Designing a minibinder for a GYD family protein

How can a small helical protein cover an oily patch while accommodating the charges around it? This site on a GYD family protein from a Rhodospirillaceae bacterium presents methionines, alanines and a phenylalanine, mixed with polar groups that must find partners or stay in water.

The target sequence is: MPLYLVRCRYTPEAWQGLVANPEDRTQLAEQVCERFGGKLHNLFFAFGEHDLIEIIEAPDNKTMMAIMMASTSAGSLTDVTTTVLVSGAEARDAMAIAGEQAGVYRRPEAE

The starting three-helix binder is: SMSAQEEFDEFAEKFRRIARGELVGDEAVSELKDAGENFIEALEDEGLPPANVEAQYDLLDELLEELEEQ

Computed backbone of the complex, before any changes:
């Protein structure tokens, strides 16, 4: 099944709630993923441009979209981005396909 | 009126039936759309801010497009 990288931030209001009543929300995130037929591989807090980083396995894009609807439904997350991840083997296969068509895309030239 | 949690449960069950092949075709699209709209309306009734409501409808539209391409 495809893997997805999800990065997001908590709103200031959500952070206020978490500081007042600290909670590890990993199990809740696992349960949401499972309700749609996906799986949470990892959930990390990050201290930078994003607050949460998740690796989610889902069978297709529509499952991942349903998980995102559920995950964002409380309005506590902002700046949400989702990136489809491919394996090294899948990337190699894509490189081989591209190599079969080498030169089809011509670089833009100033002349 | 049903709570957002109850509507979520209905939406999730509809999605699982579609994923298992128990609901297909135009009926699957129509029923998931209805369940998704009911969920979002319940979220709005429970105070989800307008910008977040709009984002939920955008996600639902994308989900339905993916389903129709199947």
């Amino acid at each position: 099944m495809p893997l997805y990288l999800v990065r997001c931030r908590y709103t200031p209001e959500a952070w206020q709630g978490l500081v007042a009543n600290p909670e590890d929300r990993t199990q809740l995130a696992e349960q949401v993923c499972e309700r749609f037929g996906g799986k949470l591989h990892n959930l990390f807090f990050a201290f930078g441009e994003h607050d949460l980083i998740e690796i989610i396995e889902a069978p297709d894009n529509k499952t991942m979209m349903a998980i995102m609807m559920a995950s964002t439904s409380a309005g506590s997350l902002t700046d949400v981005t989702t990136t489809v991840l491919v394996s090294g083997a899948e990337a190699r296969d894509a490189m081989a396909i591209a190599g079969e068509q080498a030169g089809v895309y011509r670089r833009p030239e100033a002349e | 009126s049903m709570s957002a949690q109850e509507e979520f449960d209905e939406f999730a069950e509809k999605f699982r039936r579609i994923a298992r092949g128990e609901l297909v075709g135009d009926e699957a699209v129509s029923e998931l759309k209805d369940a998704g709209e009911n969920f979002i309306e319940a979220l709005e009734d429970e105070g989800l801010p307008p910008a977040n409501v709009e984002a939920q409808y955008d996600l639902l539209d994308e989900l339905l497009e993916e389903l129709e391409e199947q």

Every structure and binding outcome here comes from computation, not measurement. Each trial mutates the incumbent, the best design so far. Target residues are always identified as such, and all others belong to the binder.

Which is predicted to bind more strongly, L63Y or the starting design? The starting design. L63, in helix 3, rests against target K62, M65 and A66, whereas the tyrosine variant cannot be placed reliably. A bulky ring with a hydroxyl probably fits this spot poorly.

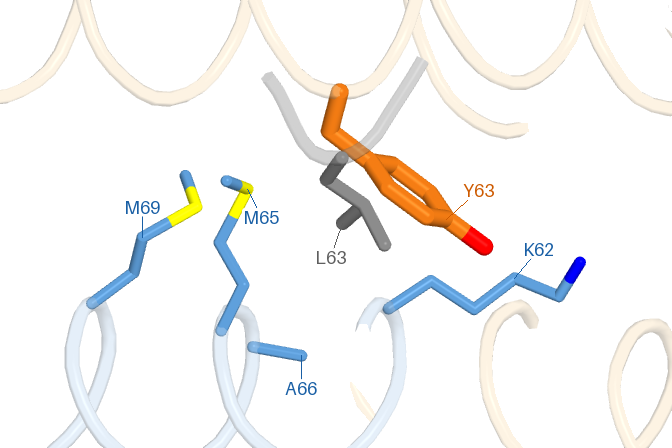
L63Y, with the old side chain gray, the new one orange, and target K62, M65, A66 and M69 blue. In every panel, a dashed line is a polar contact in that particular model; some don't hold up in repeat predictions, and the text doesn't count them.

Does E62I/L67V tighten or loosen the modelled complex? It loosens it. In helix 3, E62 lies against target M65 and L67 against target K62, but the variant has no dependable binding position. Both replacements branch near the backbone, which may cost reach or helix stability.

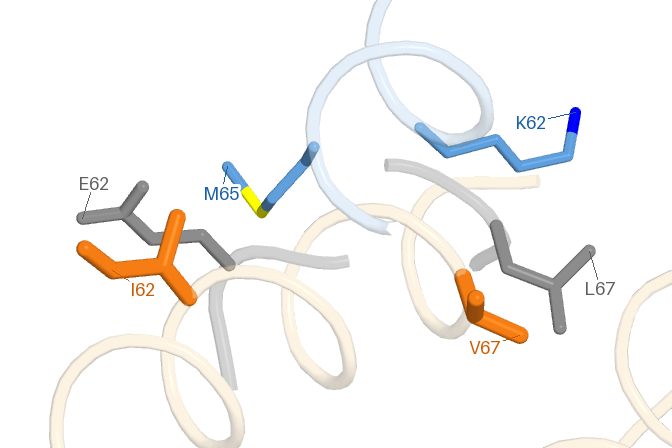
E62I/L67V beside target K62 and M65.

In which direction does Q70D move predicted binding? Sharply upward, and it becomes the incumbent. The terminal glutamine only grazes target K62, while aspartate forms a salt bridge with it. That attraction apparently outweighs the nearby negative charge of target D60.

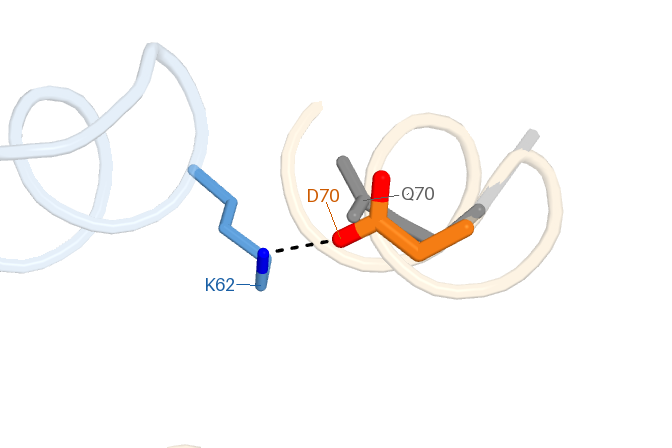
Q70D beside target K62.

Would R16K be expected to help or hurt the interaction? Hurt, and badly. R16, in helix 1, hydrogen-bonds to the backbone of target E34 and leans on target R35 and F36. Lysine keeps the charge but yields no convincing complex, suggesting that hydrogen-bond geometry or shape matters more here.

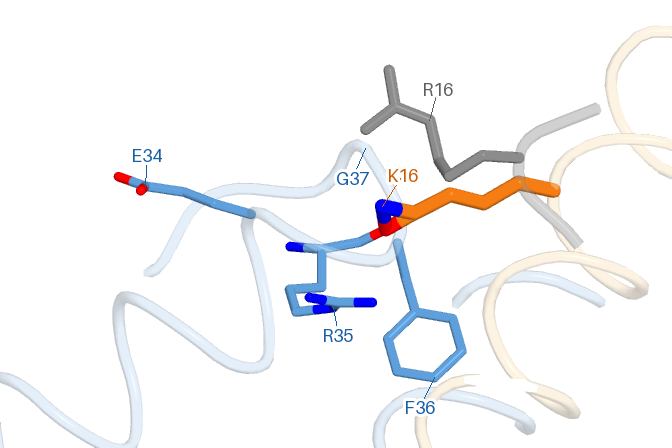
R16K with target E34, R35, F36 and G37.

Is predicted binding lost or gained with F11M/L43N? Much is lost. F11 in helix 1 touches target F36 and M69, and L43 in helix 2 touches target S73. The variant's placement is uncertain, and either removing the ring or introducing a polar amide could be responsible.

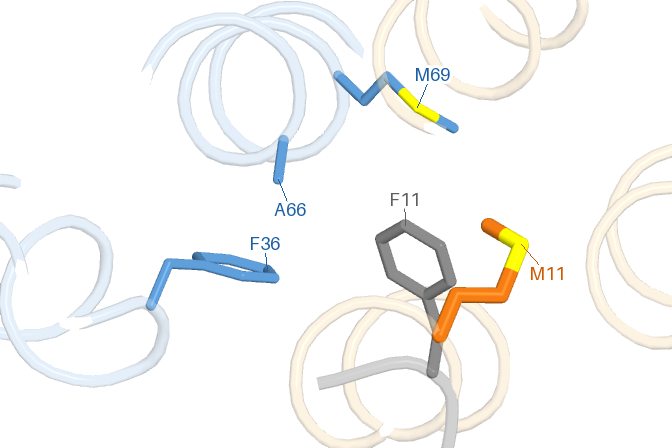
F11M, overlaid on the incumbent's pose, with target F36, A66 and M69.

How does R16I/L67K fare in the model? Far worse, with no reliable bound arrangement. An isoleucine side chain cannot hydrogen-bond to the backbone of target E34, and lysine at 67 would bring positive charge toward target K62. Both are plausible causes.

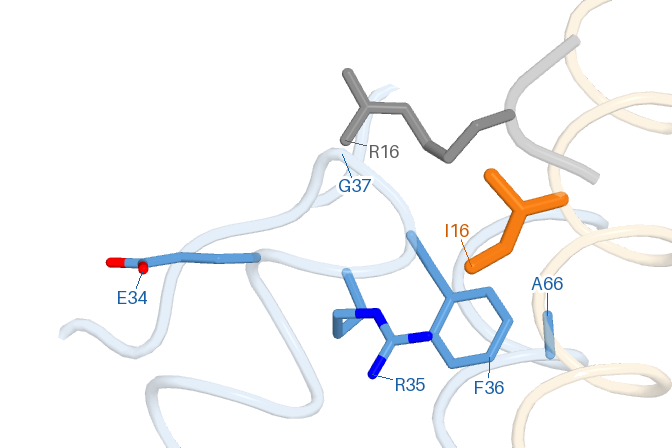
R16I, overlaid on the incumbent's pose, with target E34, R35, F36, G37 and A66.

Which has the stronger computed binding, D70N or the incumbent? The incumbent, by a wide margin. Asparagine gives up the salt bridge to target K62 and keeps no lasting contact. Because the two side chains are nearly the same size, this points to charge as the useful feature of D70.

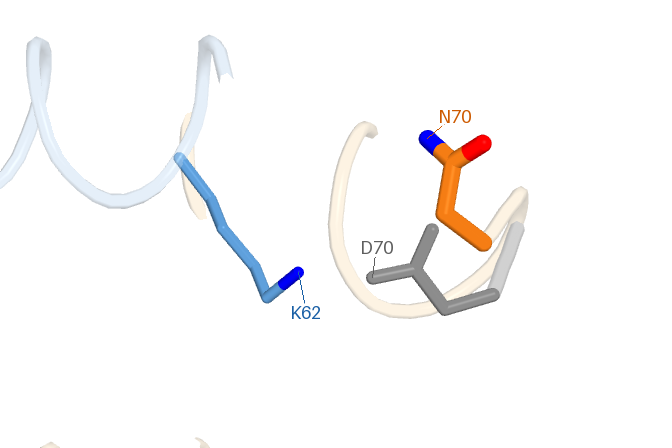
D70N beside target K62.

Does L59V/E62M make the modelled complex tighter or looser? Much looser. L59, in helix 3, sits against target M68 and M69, and E62 meets target M65. The variant settles into no clear position. Valine may be too short, although its effect cannot be separated from the loss of glutamate.

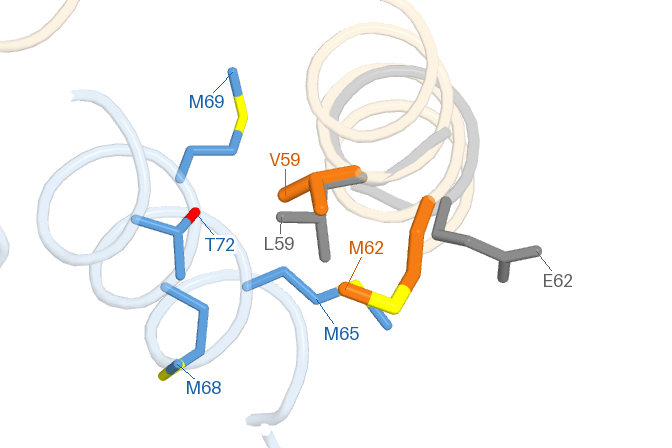
L59V/E62M, overlaid on the incumbent's pose, with target M65, M68, M69 and T72.

Which way does predicted binding shift with L59F? Downward. Phenylalanine retains target M68 and M69 and also reaches target M65, but R16 loses its packing against target R35, and E66 against target M65. The larger ring may gain its contact by disturbing the fit elsewhere.

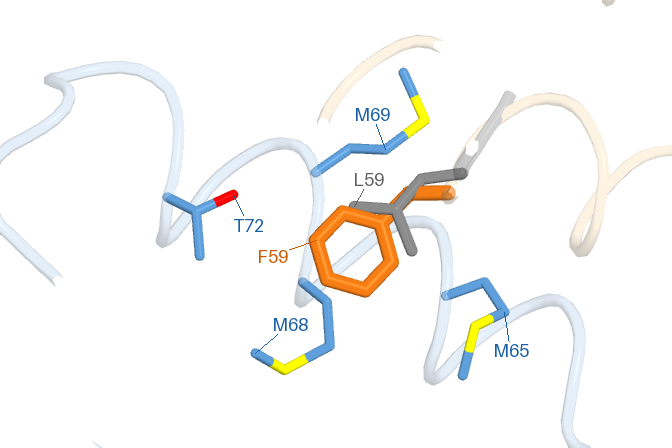
L59F with target M65, M68, M69 and T72.

Would Q56A/E66Q help or hurt in the model? It hurts greatly, leaving the binder's position unresolved. Q56, in helix 3, packs against target M69 and hydrogen-bonds to both that residue's backbone and target T72. Alanine's methyl cannot make those bonds. However, E66Q also removes a charge beside target N61, K62 and M65, so the blame may be shared.

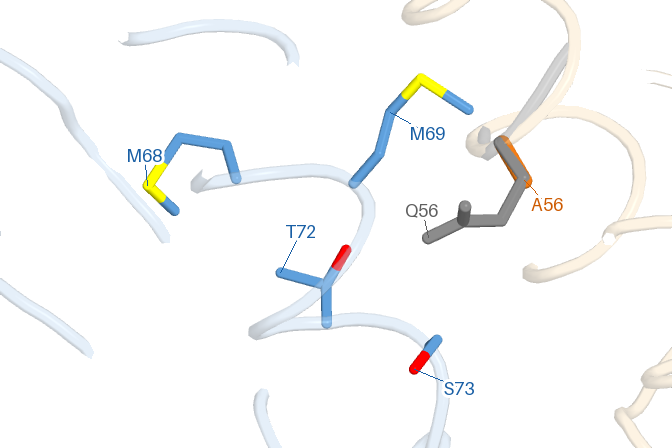
Q56A, overlaid on the incumbent's pose, with target M68, M69, T72 and S73.

Is computed binding gained or lost with L59M? It declines. Methionine still meets target M68 and M69, but I40 in helix 2 parts from target M69, and E66 from target M65. Taken with the other mutations at 59, this suggests that leucine's shape matters beyond its oiliness.

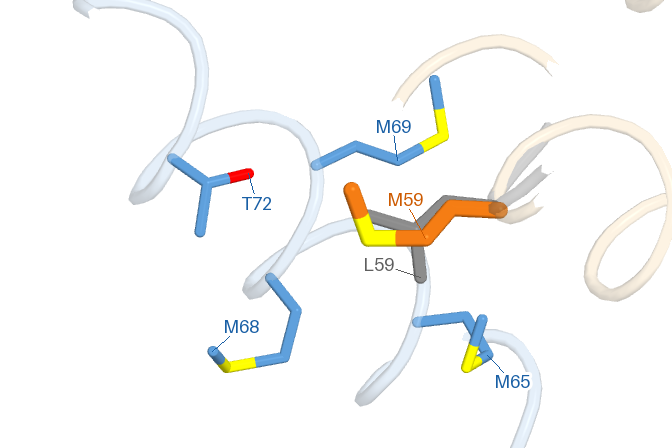
L59M with target M65, M68, M69 and T72.

How is F11D/F15S predicted to fare against the incumbent? Far worse. F11 covers target F36 and M69, while F15 spans target F36, K62, T63 and A66. No trustworthy complex emerges with the replacements, probably because small polar groups strip helix 1 of much of its hydrophobic face.

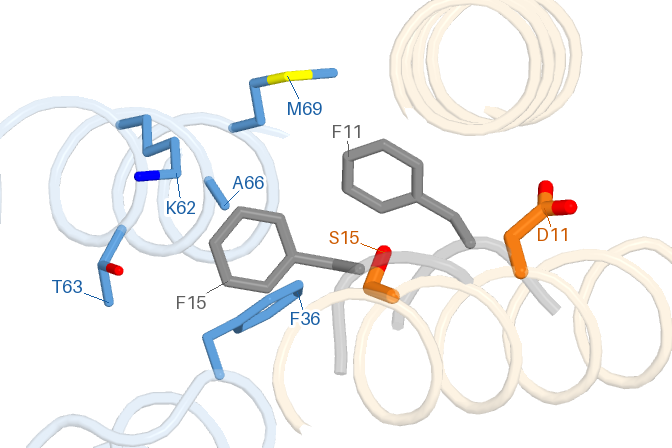
F11D/F15S, overlaid on the incumbent's pose, with target F36, K62, T63, A66 and M69.

Between E66V and the incumbent, which is expected to bind more strongly? The incumbent, by far. E66 lies along target N61, K62 and M65, whereas the valine variant has no well-defined placement. Glutamate's length, its charge near the lysine and its greater preference for helices could all contribute.

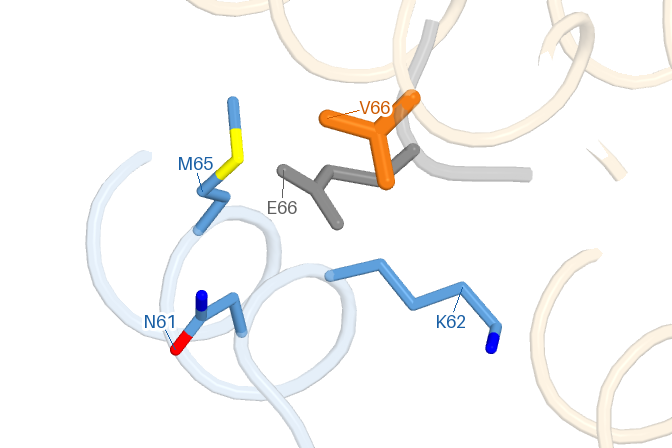
E66V with target N61, K62 and M65.

Does R16Q/F39W tighten or loosen the computed complex? It tightens it, and both mutations join D70 in the incumbent. In helix 2, F39 reaches only target S73, while tryptophan also covers target M69 and A70. Q16 trades arginine's contacts for a hydrogen bond to the backbone of target R35. Meanwhile, F8 loses target A70 and I40 loses target M69. The broader ring and the new bond are both plausible benefits, but neither is tested alone.

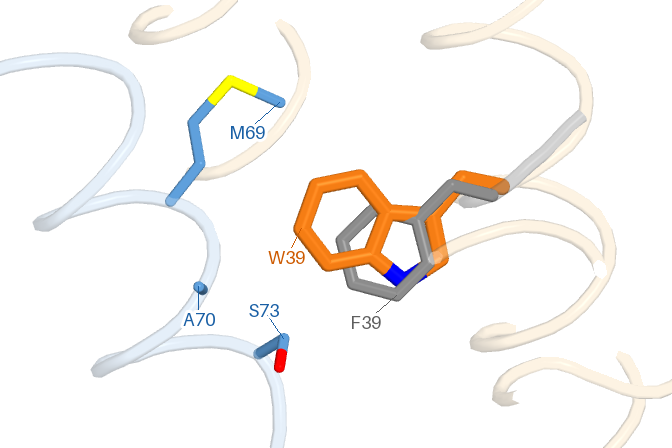
F39W with target M69, A70 and S73.

In which direction does L43A/E66P take modelled binding? Steeply downward, with no credible docking. Alanine shortens the side chain that meets target S73. Proline replaces the glutamate beside target N61, K62 and M65 and, lacking a backbone amide hydrogen, may also distort helix 3.

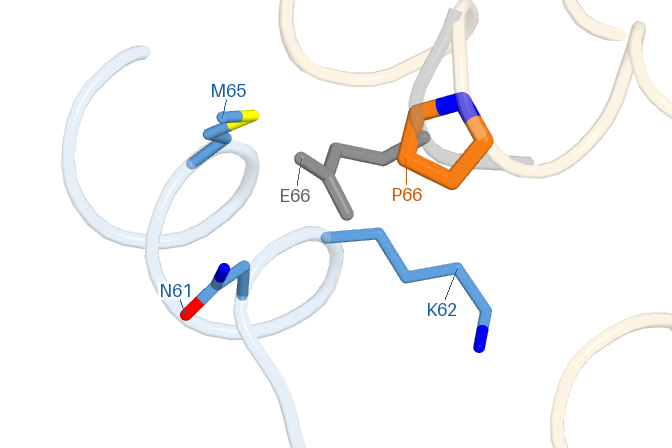
E66P, overlaid on the incumbent's pose, with target N61, K62 and M65.

Would D9E/L63V help or hurt predicted binding? It helps, and the pair is carried forward. E9, in helix 1, preserves the salt bridge to target R35, and Q16 gains another hydrogen bond to that arginine. V63 keeps target M65 but releases target K62 and A66. I40 regains target M69, while W39 loses target S73 and E66 loses target M65. The longer acid, the smaller hydrophobic residue or both may let the helices settle more favorably.

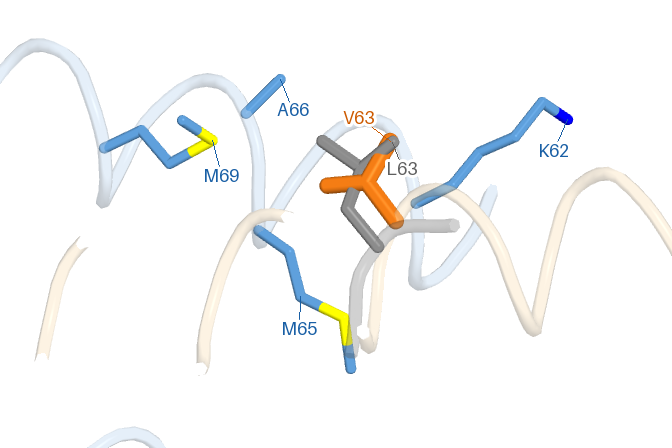
L63V with target K62, M65, A66 and M69.

Is modelled binding lost or gained with L48V/V63L? A great deal is lost. Loop residue L48 brushes target S73, A74 and G75, whereas valine brushes only target S73. L63 recovers target K62 and A66, and contacts form between F11 and target M69, W39 and target S73, and N52 and target G75. D70 no longer sits close to target D60, though I40 loses target M69. These mostly favorable-looking changes do not explain the decline.

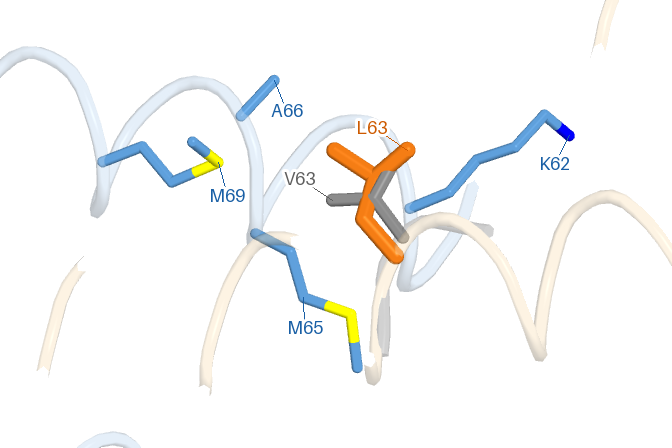
V63L with target K62, M65, A66 and M69.

The best design overall is therefore D9E/R16Q/F39W/L63V/Q70D. It is predicted to bind far better than the starting design, and its interface is modelled with confidence.

Its sequence is: SMSAQEEFEEFAEKFQRIARGELVGDEAVSELKDAGENWIEALEDEGLPPANVEAQYDLLDEVLEELEED

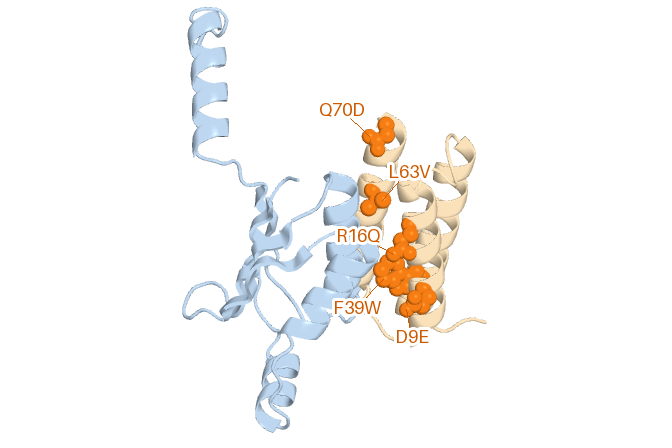
The whole final complex, with the target pale blue, the binder pale orange and side chains that differ from the start as orange spheres.

What does this target want from a binder? The predictions favor a hydrophobic center, with F8, F11, A12 and F15 gathered around target F36, and W39, I40, L59 and L60 around target M69. L43 meets target S73, while E62 and V63 meet target M65. Leucine is preferred at 59 over phenylalanine or methionine. Tryptophan at 39 and valine at 63 are supported only by paired mutations.

Around that center, the predictions favor specific polar partners. The clearest is a negative charge at 70 for target K62, with glutamate retained nearby at 66. An acid at 9 pairs with target R35, a hydrogen-bonding residue such as glutamine at 16 reaches the target backbone, and Q56 bonds to target M69 and T72. The models argue against neutralizing 70, lysine at 16, tyrosine at 63, valine or probably proline at 66, and small polar replacements for the central aromatic rings. Extra contacts alone do not guarantee stronger predicted binding.